Changes to a minibinder against an actinomycete acylphosphatase

The starting design is a helical minibinder of 86 residues that lays its third and fourth helices against an acylphosphatase from Actinomycetes, or possibly one domain of that protein. Every structure and outcome here is computed, and none has been checked by experiment.

Target sequence: MGRGATQGPGQGDRPGPRTSAAARVRGRVQGVGFRWWFRSELERRGLTGTATNLADGSVEVTLAGAADAVADLLAALHGPDAPGRVDAVDPLPPPPSER

Starting design: QYYEKLYDRLVDKVEEFADQGKSPDDAEVDKFVKEIAKENNIDYKSLSTIIRILLRFYRKIRKKTKDEKEIRKKMKQLLKILFLIL

In silico complex, binder last:
Amino acid sequence: MGRGATQGPGQGDRPGPRTSAAARVRGRVQGVGFRWWFRSELERRGLTGTATNLADGSVEVTLAGAADAVADLLAALHGPDAPGRVDAVDPLPPPPSER
Amino acid sequence: QYYEKLYDRLVDKVEEFADQGKSPDDAEVDKFVKEIAKENNIDYKSLSTIIRILLRFYRKIRKKTKDEKEIRKKMKQLLKILFLIL
């Protein structure tokens, strides 16, 4: 979006500071729709990222984009809308740049 | 842990503001944010964002549970993460 050119959908109108984050999400979070929910939230919020089931039953998430949107989705992981039961969200170092 | 008193203050005020029906745009909330940011040498925009997120979180979670100890625990966990990324 040349949306810096004054028009377009809401995804492009959050130019503020950018950040990335990663976390291990522990709890009853596999097989409950959590990864689909997380990917849907990424798209809805204009973020990029991943959600990966780990062998210990947790889900590793990564997310990047506008800092306030990253913070909002991290908050949603602790909240009641996340599928299953989230017992802990443990921060991890963010992944290296994709290239 | 070093900021445990600060986190307790932030959680207490977020609960108070939410109970009073105040939004993040309320002048009293903004005054509190400015005061705390100055007292603790915290970036104002970062703290304003953190408070907005905590107010939204608190309003949402208290509709789903009445376990105040668990709610406060979750808010403090969230604060630790938010101060790391903002």

The site is a target helix running from Ala67 to His78, the loop after it and a neighbouring strand. From the binder's third helix, Ile53 rests on target Ala71, Phe57 on His78 and Gly79, and Lys60 and Lys64 on Pro80. Binder Arg56 and Lys60 form salt bridges with target Asp72 and Asp81, respectively.

From the binder's fourth helix, Leu78 covers target Ala75, Leu82 meets Ala71, and Ile85 meets Ala71 and Leu74. Binder Ile81 reaches the strand at Val89 and Pro91, with Leu84 also on Pro91, while the terminal Leu86 lies over target Ala67 and Ala71. Each trial is made on, and compared with, the best design so far, called the parent sequence.

Trial 1. F57Y/L86Q makes the design less likely to bind, by the model. In the parent sequence, binder Phe57 lies against target His78 and Gly79, and Leu86 covers Ala67 and Ala71. The variant has no reliable placement, so its contacts cannot be read. Both changes add polar groups where the binder offered only hydrocarbon, and either could be costly to bury. Neither is kept.

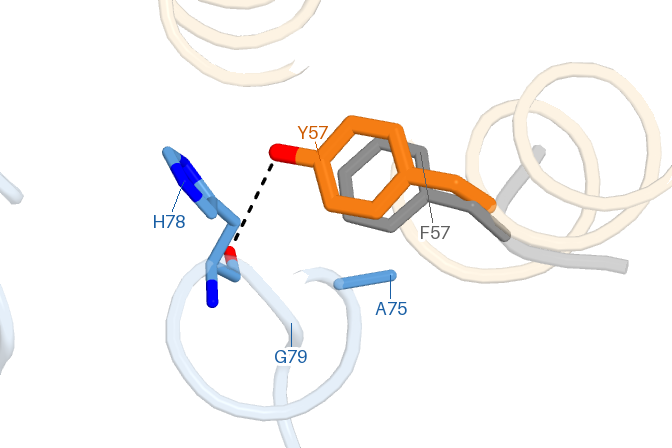
F57Y beside target Ala75, His78 and Gly79, with the old side chain in gray, the new one in orange and the target's residues in blue. The close-ups each come from a single predicted structure, whose polar contacts are dashed; the text goes by what most predictions agree on, which may be fewer bonds.

Trial 2. With I53R, predicted binding becomes far less likely. Binder Ile53 sits on target Ala71, and with arginine there the model cannot settle on a pose. Target Asp68 and Asp72 are close enough to make a positive charge look attractive, but the immediate partner is a methyl group. A long, charged side chain probably fits that spot poorly, and isoleucine stays.

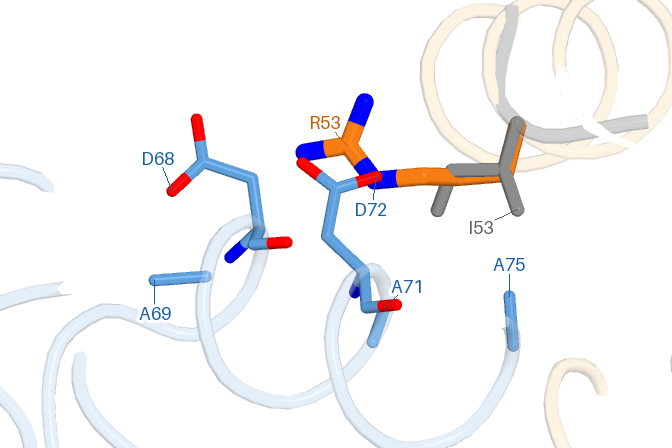
I53R, with the variant laid onto the earlier design's pose, near target Asp68, Ala71, Asp72 and Ala75.

Trial 3. F57R/L78D is much less likely to bind, by the model. Binder Phe57 and Leu78 had covered the end of the target helix, around Ala75, His78 and Gly79, and no trustworthy arrangement replaces that one. Both side chains become charged, and aspartate in particular would find nothing to pair with on an alanine. Lost nonpolar cover is a plausible cause, though it cannot be assigned to one change, and the pair is dropped.

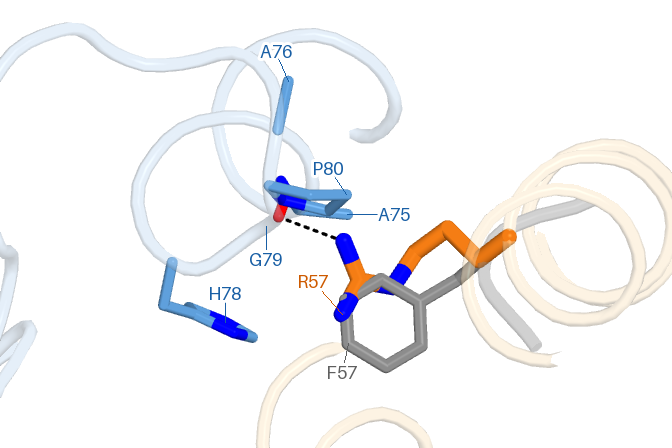
F57R near target Ala75, His78, Gly79 and Pro80.

Trial 4. For I53N/R56T, the modelled chance of binding falls sharply. The parent sequence has Ile53 on target Ala71 and Arg56 paired with target Asp72, whereas the variant's position is uncertain. Asparagine is a poor substitute for a branched hydrocarbon, and threonine cannot form a salt bridge. Either loss could matter, and both original residues remain.

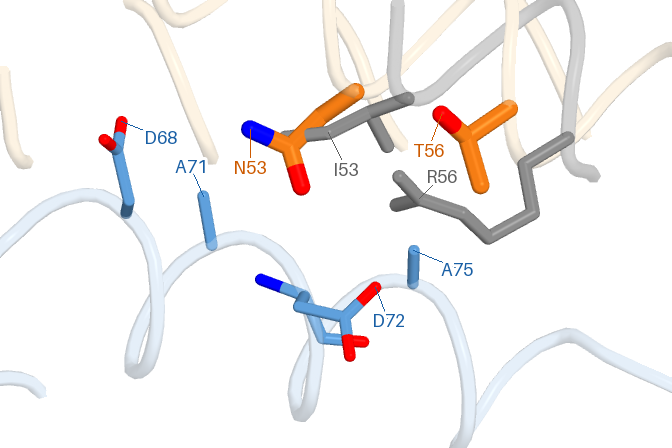
I53N/R56T facing target Asp68, Ala71, Asp72 and Ala75.

Trial 5. I85R/L86Y leaves the design far less likely to bind in the prediction. These last residues of the binder had covered target Ala67, Ala71 and Leu74, and the model now finds no convincing way to dock it. A charge in place of Ile85 seems ill suited to that nonpolar patch, although the bulkier tyrosine may contribute too. The parent sequence stands.

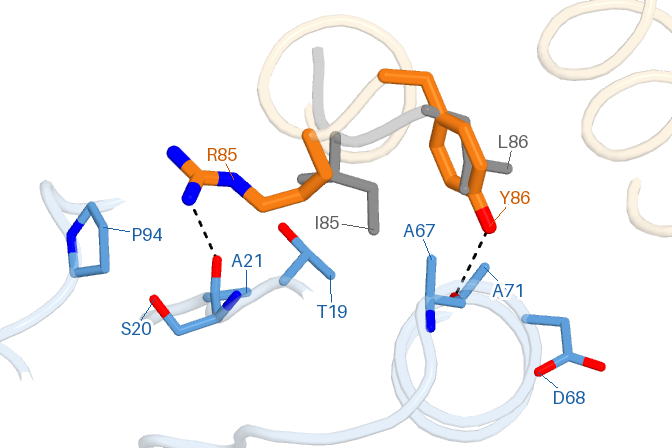
I85R/L86Y among target Thr19, Ser20, Ala21, Ala67, Asp68 and Ala71.

Trial 6. Q77S makes the design far more likely to bind, by the model. Binder Gln77 only grazed target His78, whereas Ser77 hydrogen bonds to that histidine and to the backbone of target Val89. Binder Lys74 also gains a hydrogen bond to the backbone of target Val86. The shorter side chain appears to hold its polar group just where the target's helix and strand can both use it, and it has less flexibility to give up in doing so. Q77S joins the parent sequence.

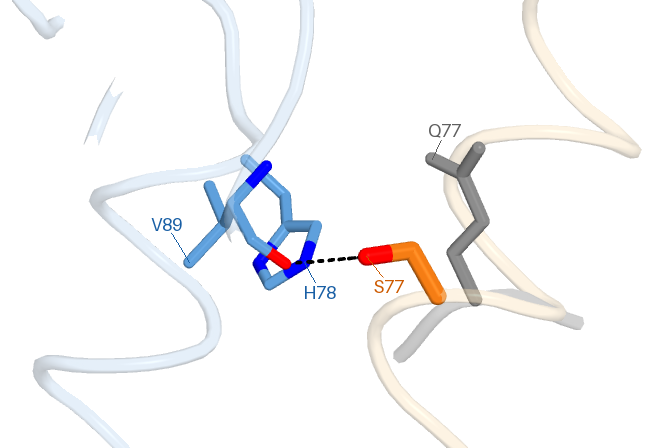
Q77S with target His78 and Val89.

Trial 7. The model rates F57Y/I81E as much less likely to bind. In the current parent sequence, binder Ile81 nestles among target Leu74, Val89 and Pro91, and Phe57 lies on His78 and Gly79. The variant yields no dependable pose. Burying a carboxylate among those nonpolar residues should be expensive, but tyrosine at 57 was also present in trial 1 and cannot be cleared. Both changes are discarded.

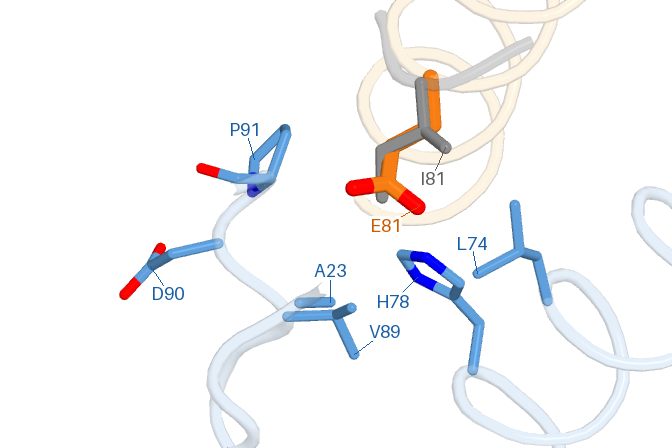
I81E near target Ala23, Leu74, His78, Val89 and Pro91.

Trial 8. With K64H/L82F, the design is more likely to bind, by the model. Binder His64 stays on target Pro80, as the lysine did, and Phe82 stays on Ala71, as the leucine did. The differences appear nearby: binder Ile61 now meets target Gly79, and Lys74 and Ser77 settle against His78, while Ile81 loses touch with Leu74. The rings may seat the binder more snugly around the end of the target helix, though their separate shares are unknown. Both changes are carried forward.

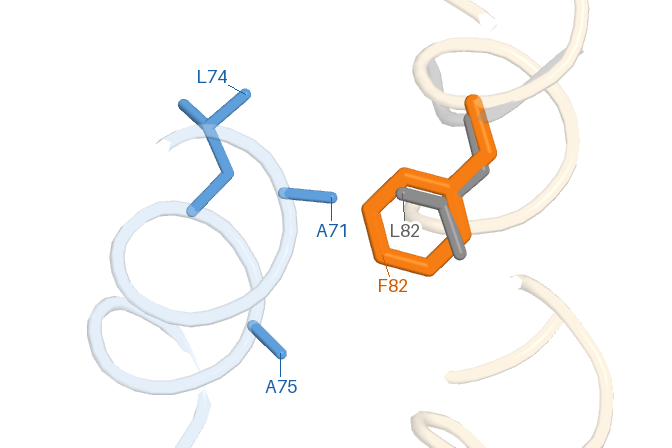
L82F facing target Ala71, Leu74 and Ala75.

Trial 9. L84Y lowers the predicted likelihood of binding. Tyrosine lies on target Pro91 just as binder Leu84 did, but binder Leu86 comes away from target Ala67. Aromatic rings often stack well on proline, yet here the larger side chain may displace the binder's tail from the start of the target helix. Leucine is retained.

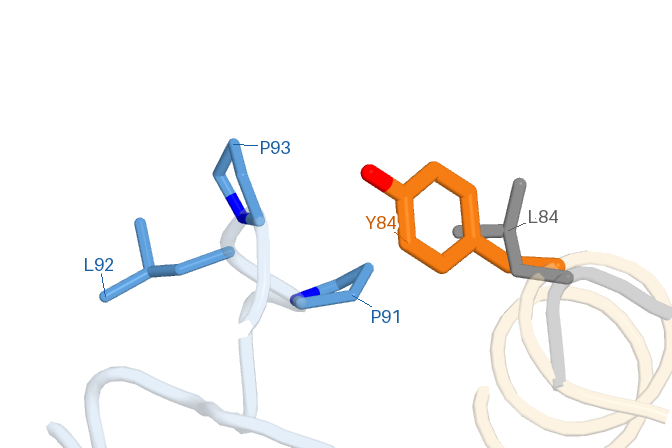
L84Y beside target Pro91, Leu92 and Pro93.

Trial 10. L84Y/I85V is also less likely to bind than the parent sequence, by the model. Binder Tyr84 now spreads from target Pro91 to Leu92 and Pro93, while Val85 touches target Ala21 instead of the Ala71 that isoleucine covered. Leu86 again leaves target Ala67. The end of the binder seems to trade its hold on the helix for contacts along the strands, without profit. Since tyrosine alone already sets the design back, the valine's own effect is unclear, and neither is kept.

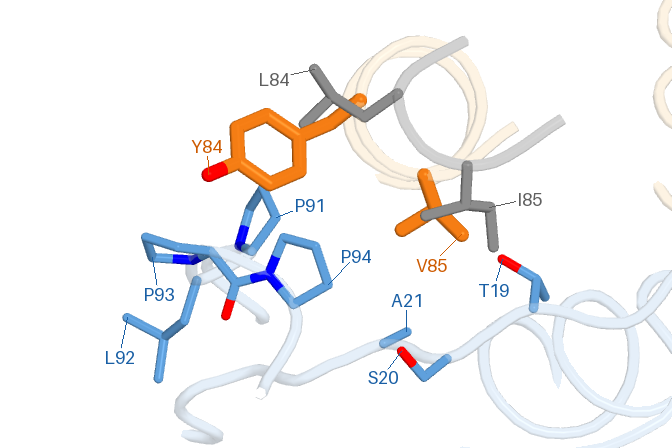
L84Y/I85V near target Ala21, Pro91, Leu92 and Pro93.

Trial 11. F82M reduces the modelled chance of binding. Methionine keeps the contact that binder Phe82 made with target Ala71. Elsewhere, binder Ile81 regains target Leu74 and Ile85 reaches Val70, while Ser77 no longer presses against His78. These small exchanges do not clearly explain the result. A rigid ring may simply fill the space over the alanine better than a flexible chain, and Phe82 stays.

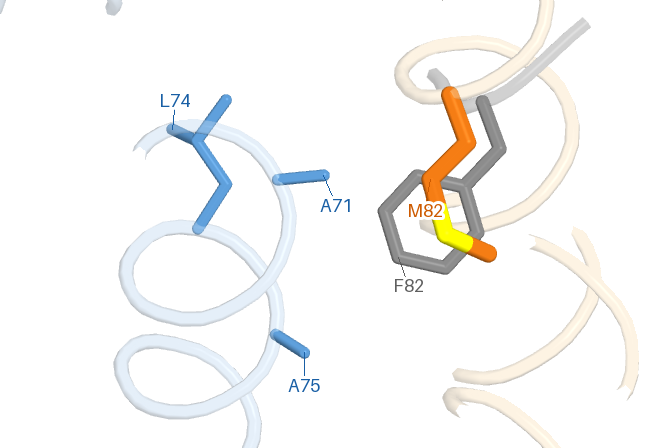
F82M facing target Ala71, Leu74 and Ala75.

Trial 12. Under R56K/L84Y, binding is predicted to be less likely. Binder Lys56 preserves the salt bridge that arginine made with target Asp72. Tyr84 extends over target Pro91, Leu92 and Pro93, and once more Leu86 loses Ala67. That loss accompanies tyrosine in trials 9 and 10 as well, so the tyrosine could account for the outcome, although the lysine is not shown to be harmless. The parent sequence is unchanged.

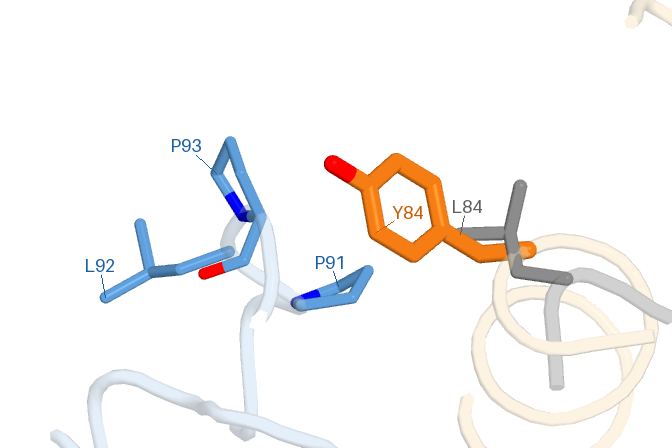
L84Y alongside target Pro91, Leu92 and Pro93.

Trial 13. I53Q/L86F comes out less likely to bind, by the model. Binder Gln53 keeps the contact with target Ala71 and adds Asp72, and Phe86 covers Ala67 and Ala71 as leucine did. The pose survives, unlike those with arginine or asparagine at 53, though those were made on an earlier parent sequence. The contacts offer no obvious cause. An amide may be a poorer cover for alanine than isoleucine is, or the terminal ring may fit less well, and both are set aside.

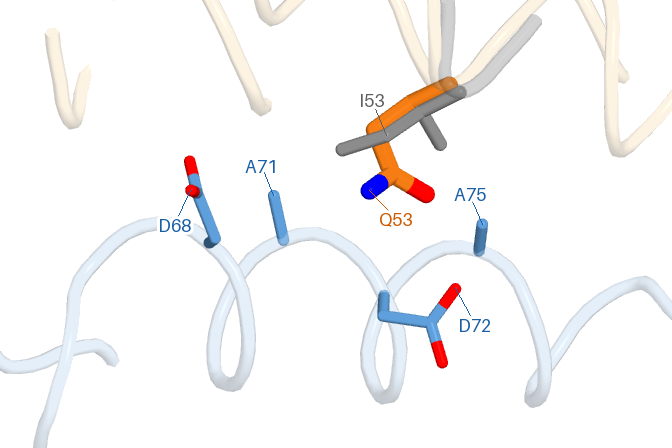
I53Q near target Asp68, Ala71, Asp72 and Ala75.

Trial 14. V29T leaves the design about as likely to bind as before, by the model. Position 29 is in the binder's second helix, and neither valine nor the similarly shaped threonine makes lasting contact with the target. The snug contact of binder Ser77 with target His78 lapses here too, which suggests that losing it is not enough to explain trial 11. With nothing gained, valine stays.

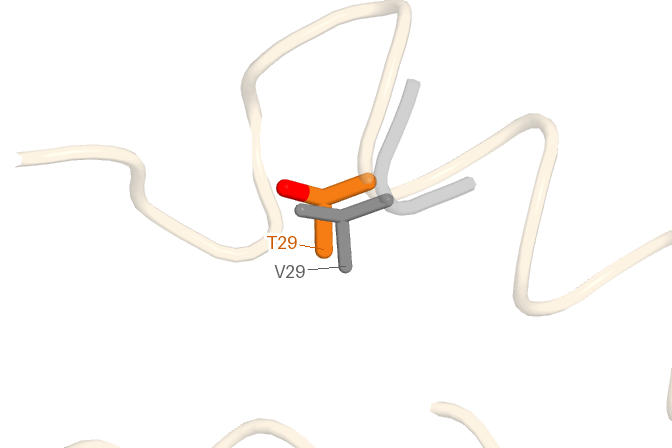
V29T, with no target residue close enough to be drawn.

Trial 15. After I81V, the model considers binding less likely. Binder Ile81 rested on target Val89 and Pro91, but valine, one carbon smaller, only brushes Leu74 and Pro91. Binder Ser77 loses its hydrogen bond and close contact with target His78, and Leu84 leaves Pro91. The isoleucine apparently fills this hollow and steadies its neighbours one turn away on either side, so being nonpolar is not sufficient here. Ile81 is kept.

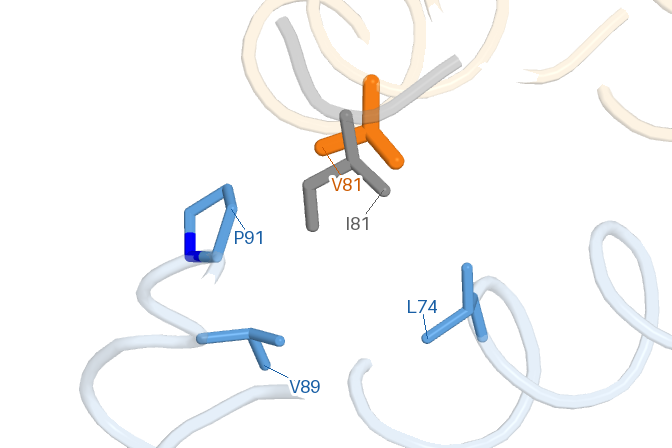
I81V among target Leu74, Val89 and Pro91.

Trial 16. F57T/K60W brings a large fall in the predicted likelihood of binding. Binder Thr57 touches target Ala75 rather than the His78 that phenylalanine covered, and Trp60 stays on Pro80 but cannot keep the lysine's salt bridge to Asp81. Binder Ile61 moves from target Gly79 to His78, Ile85 picks up Val70, and Ser77 loses both its hydrogen bond and its packing with His78. The binder seems to slip once the ring and the charge pair are gone. Their effects cannot be separated, and neither change is adopted.

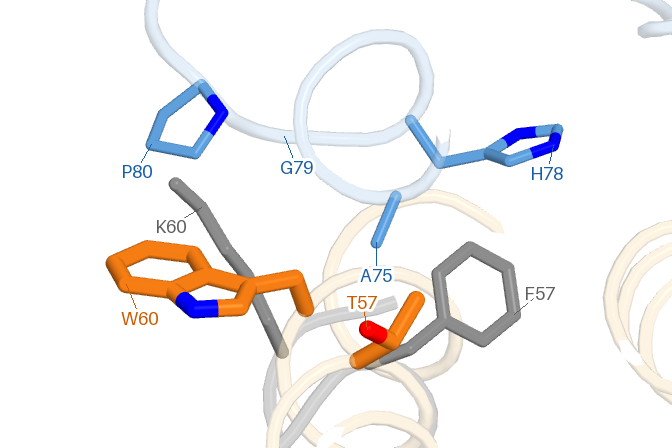
F57T/K60W, with the old binder laid onto the new pose, near target Ala75, His78, Gly79 and Pro80.

Trial 17. S77N/F82M is less likely to bind, by the model. Binder Asn77 retains the hydrogen bond to target His78 and bonds to the Val89 backbone, but lacks the serine's close packing on the histidine. Met82 remains on target Ala71, and binder Ile81 regains Leu74, as in trial 11. Methionine alone was already unfavorable, so this result says little against asparagine, which seems able to fill a similar polar role. The parent sequence is retained.

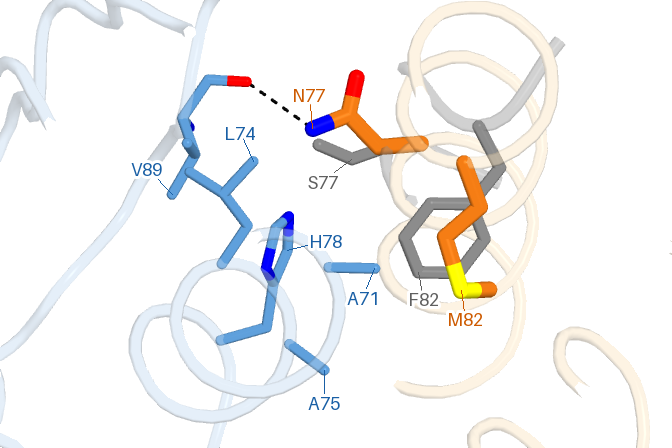
S77N/F82M with target Ala71, Leu74, Ala75, His78 and Val89.

The best design overall is the one from trial 8, carrying K64H/Q77S/L82F. By the model, it is far more likely to bind than the starting design, and its interface is predicted with confidence.

Final design: QYYEKLYDRLVDKVEEFADQGKSPDDAEVDKFVKEIAKENNIDYKSLSTIIRILLRFYRKIRKHTKDEKEIRKKMKSLLKIFFLIL

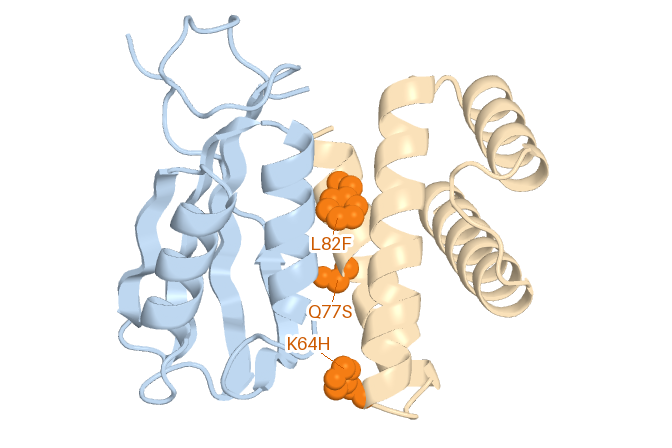
The whole final complex, with the target in pale blue, the binder in pale orange and the side chains that differ from the start as orange spheres.

For this target, the predictions favor close nonpolar cover of the alanine-rich helix face. Binder Ile53, Phe82, Ile85 and Leu86 gather around target Ala71, with Leu86 also reaching Ala67, and Leu78 covers Ala75 and His78. On the strand, Ile81 fits against Val89 and Pro91, and Leu84 rests on Pro91. Single changes support isoleucine over arginine at 53, isoleucine over valine at 81, phenylalanine over methionine at 82 and leucine over tyrosine at 84.

At target His78, the predictions favor a short hydrogen-bonding side chain at binder position 77, with serine the best supported. The best design also keeps Phe57 on that histidine, Ile61 and His64 against the following loop, and positive residues at 56 and 60 opposite target Asp72 and Asp81. The evidence for Phe57, His64 and those charges comes only from combined changes.

What the predictions disfavor is charge in the nonpolar centre of the site, which always accompanies a lost pose here, though it is isolated only at 53. They also argue against shortening the side chain at 81, and against bulk at 84 that gains strand contacts while the binder's tail leaves the target helix.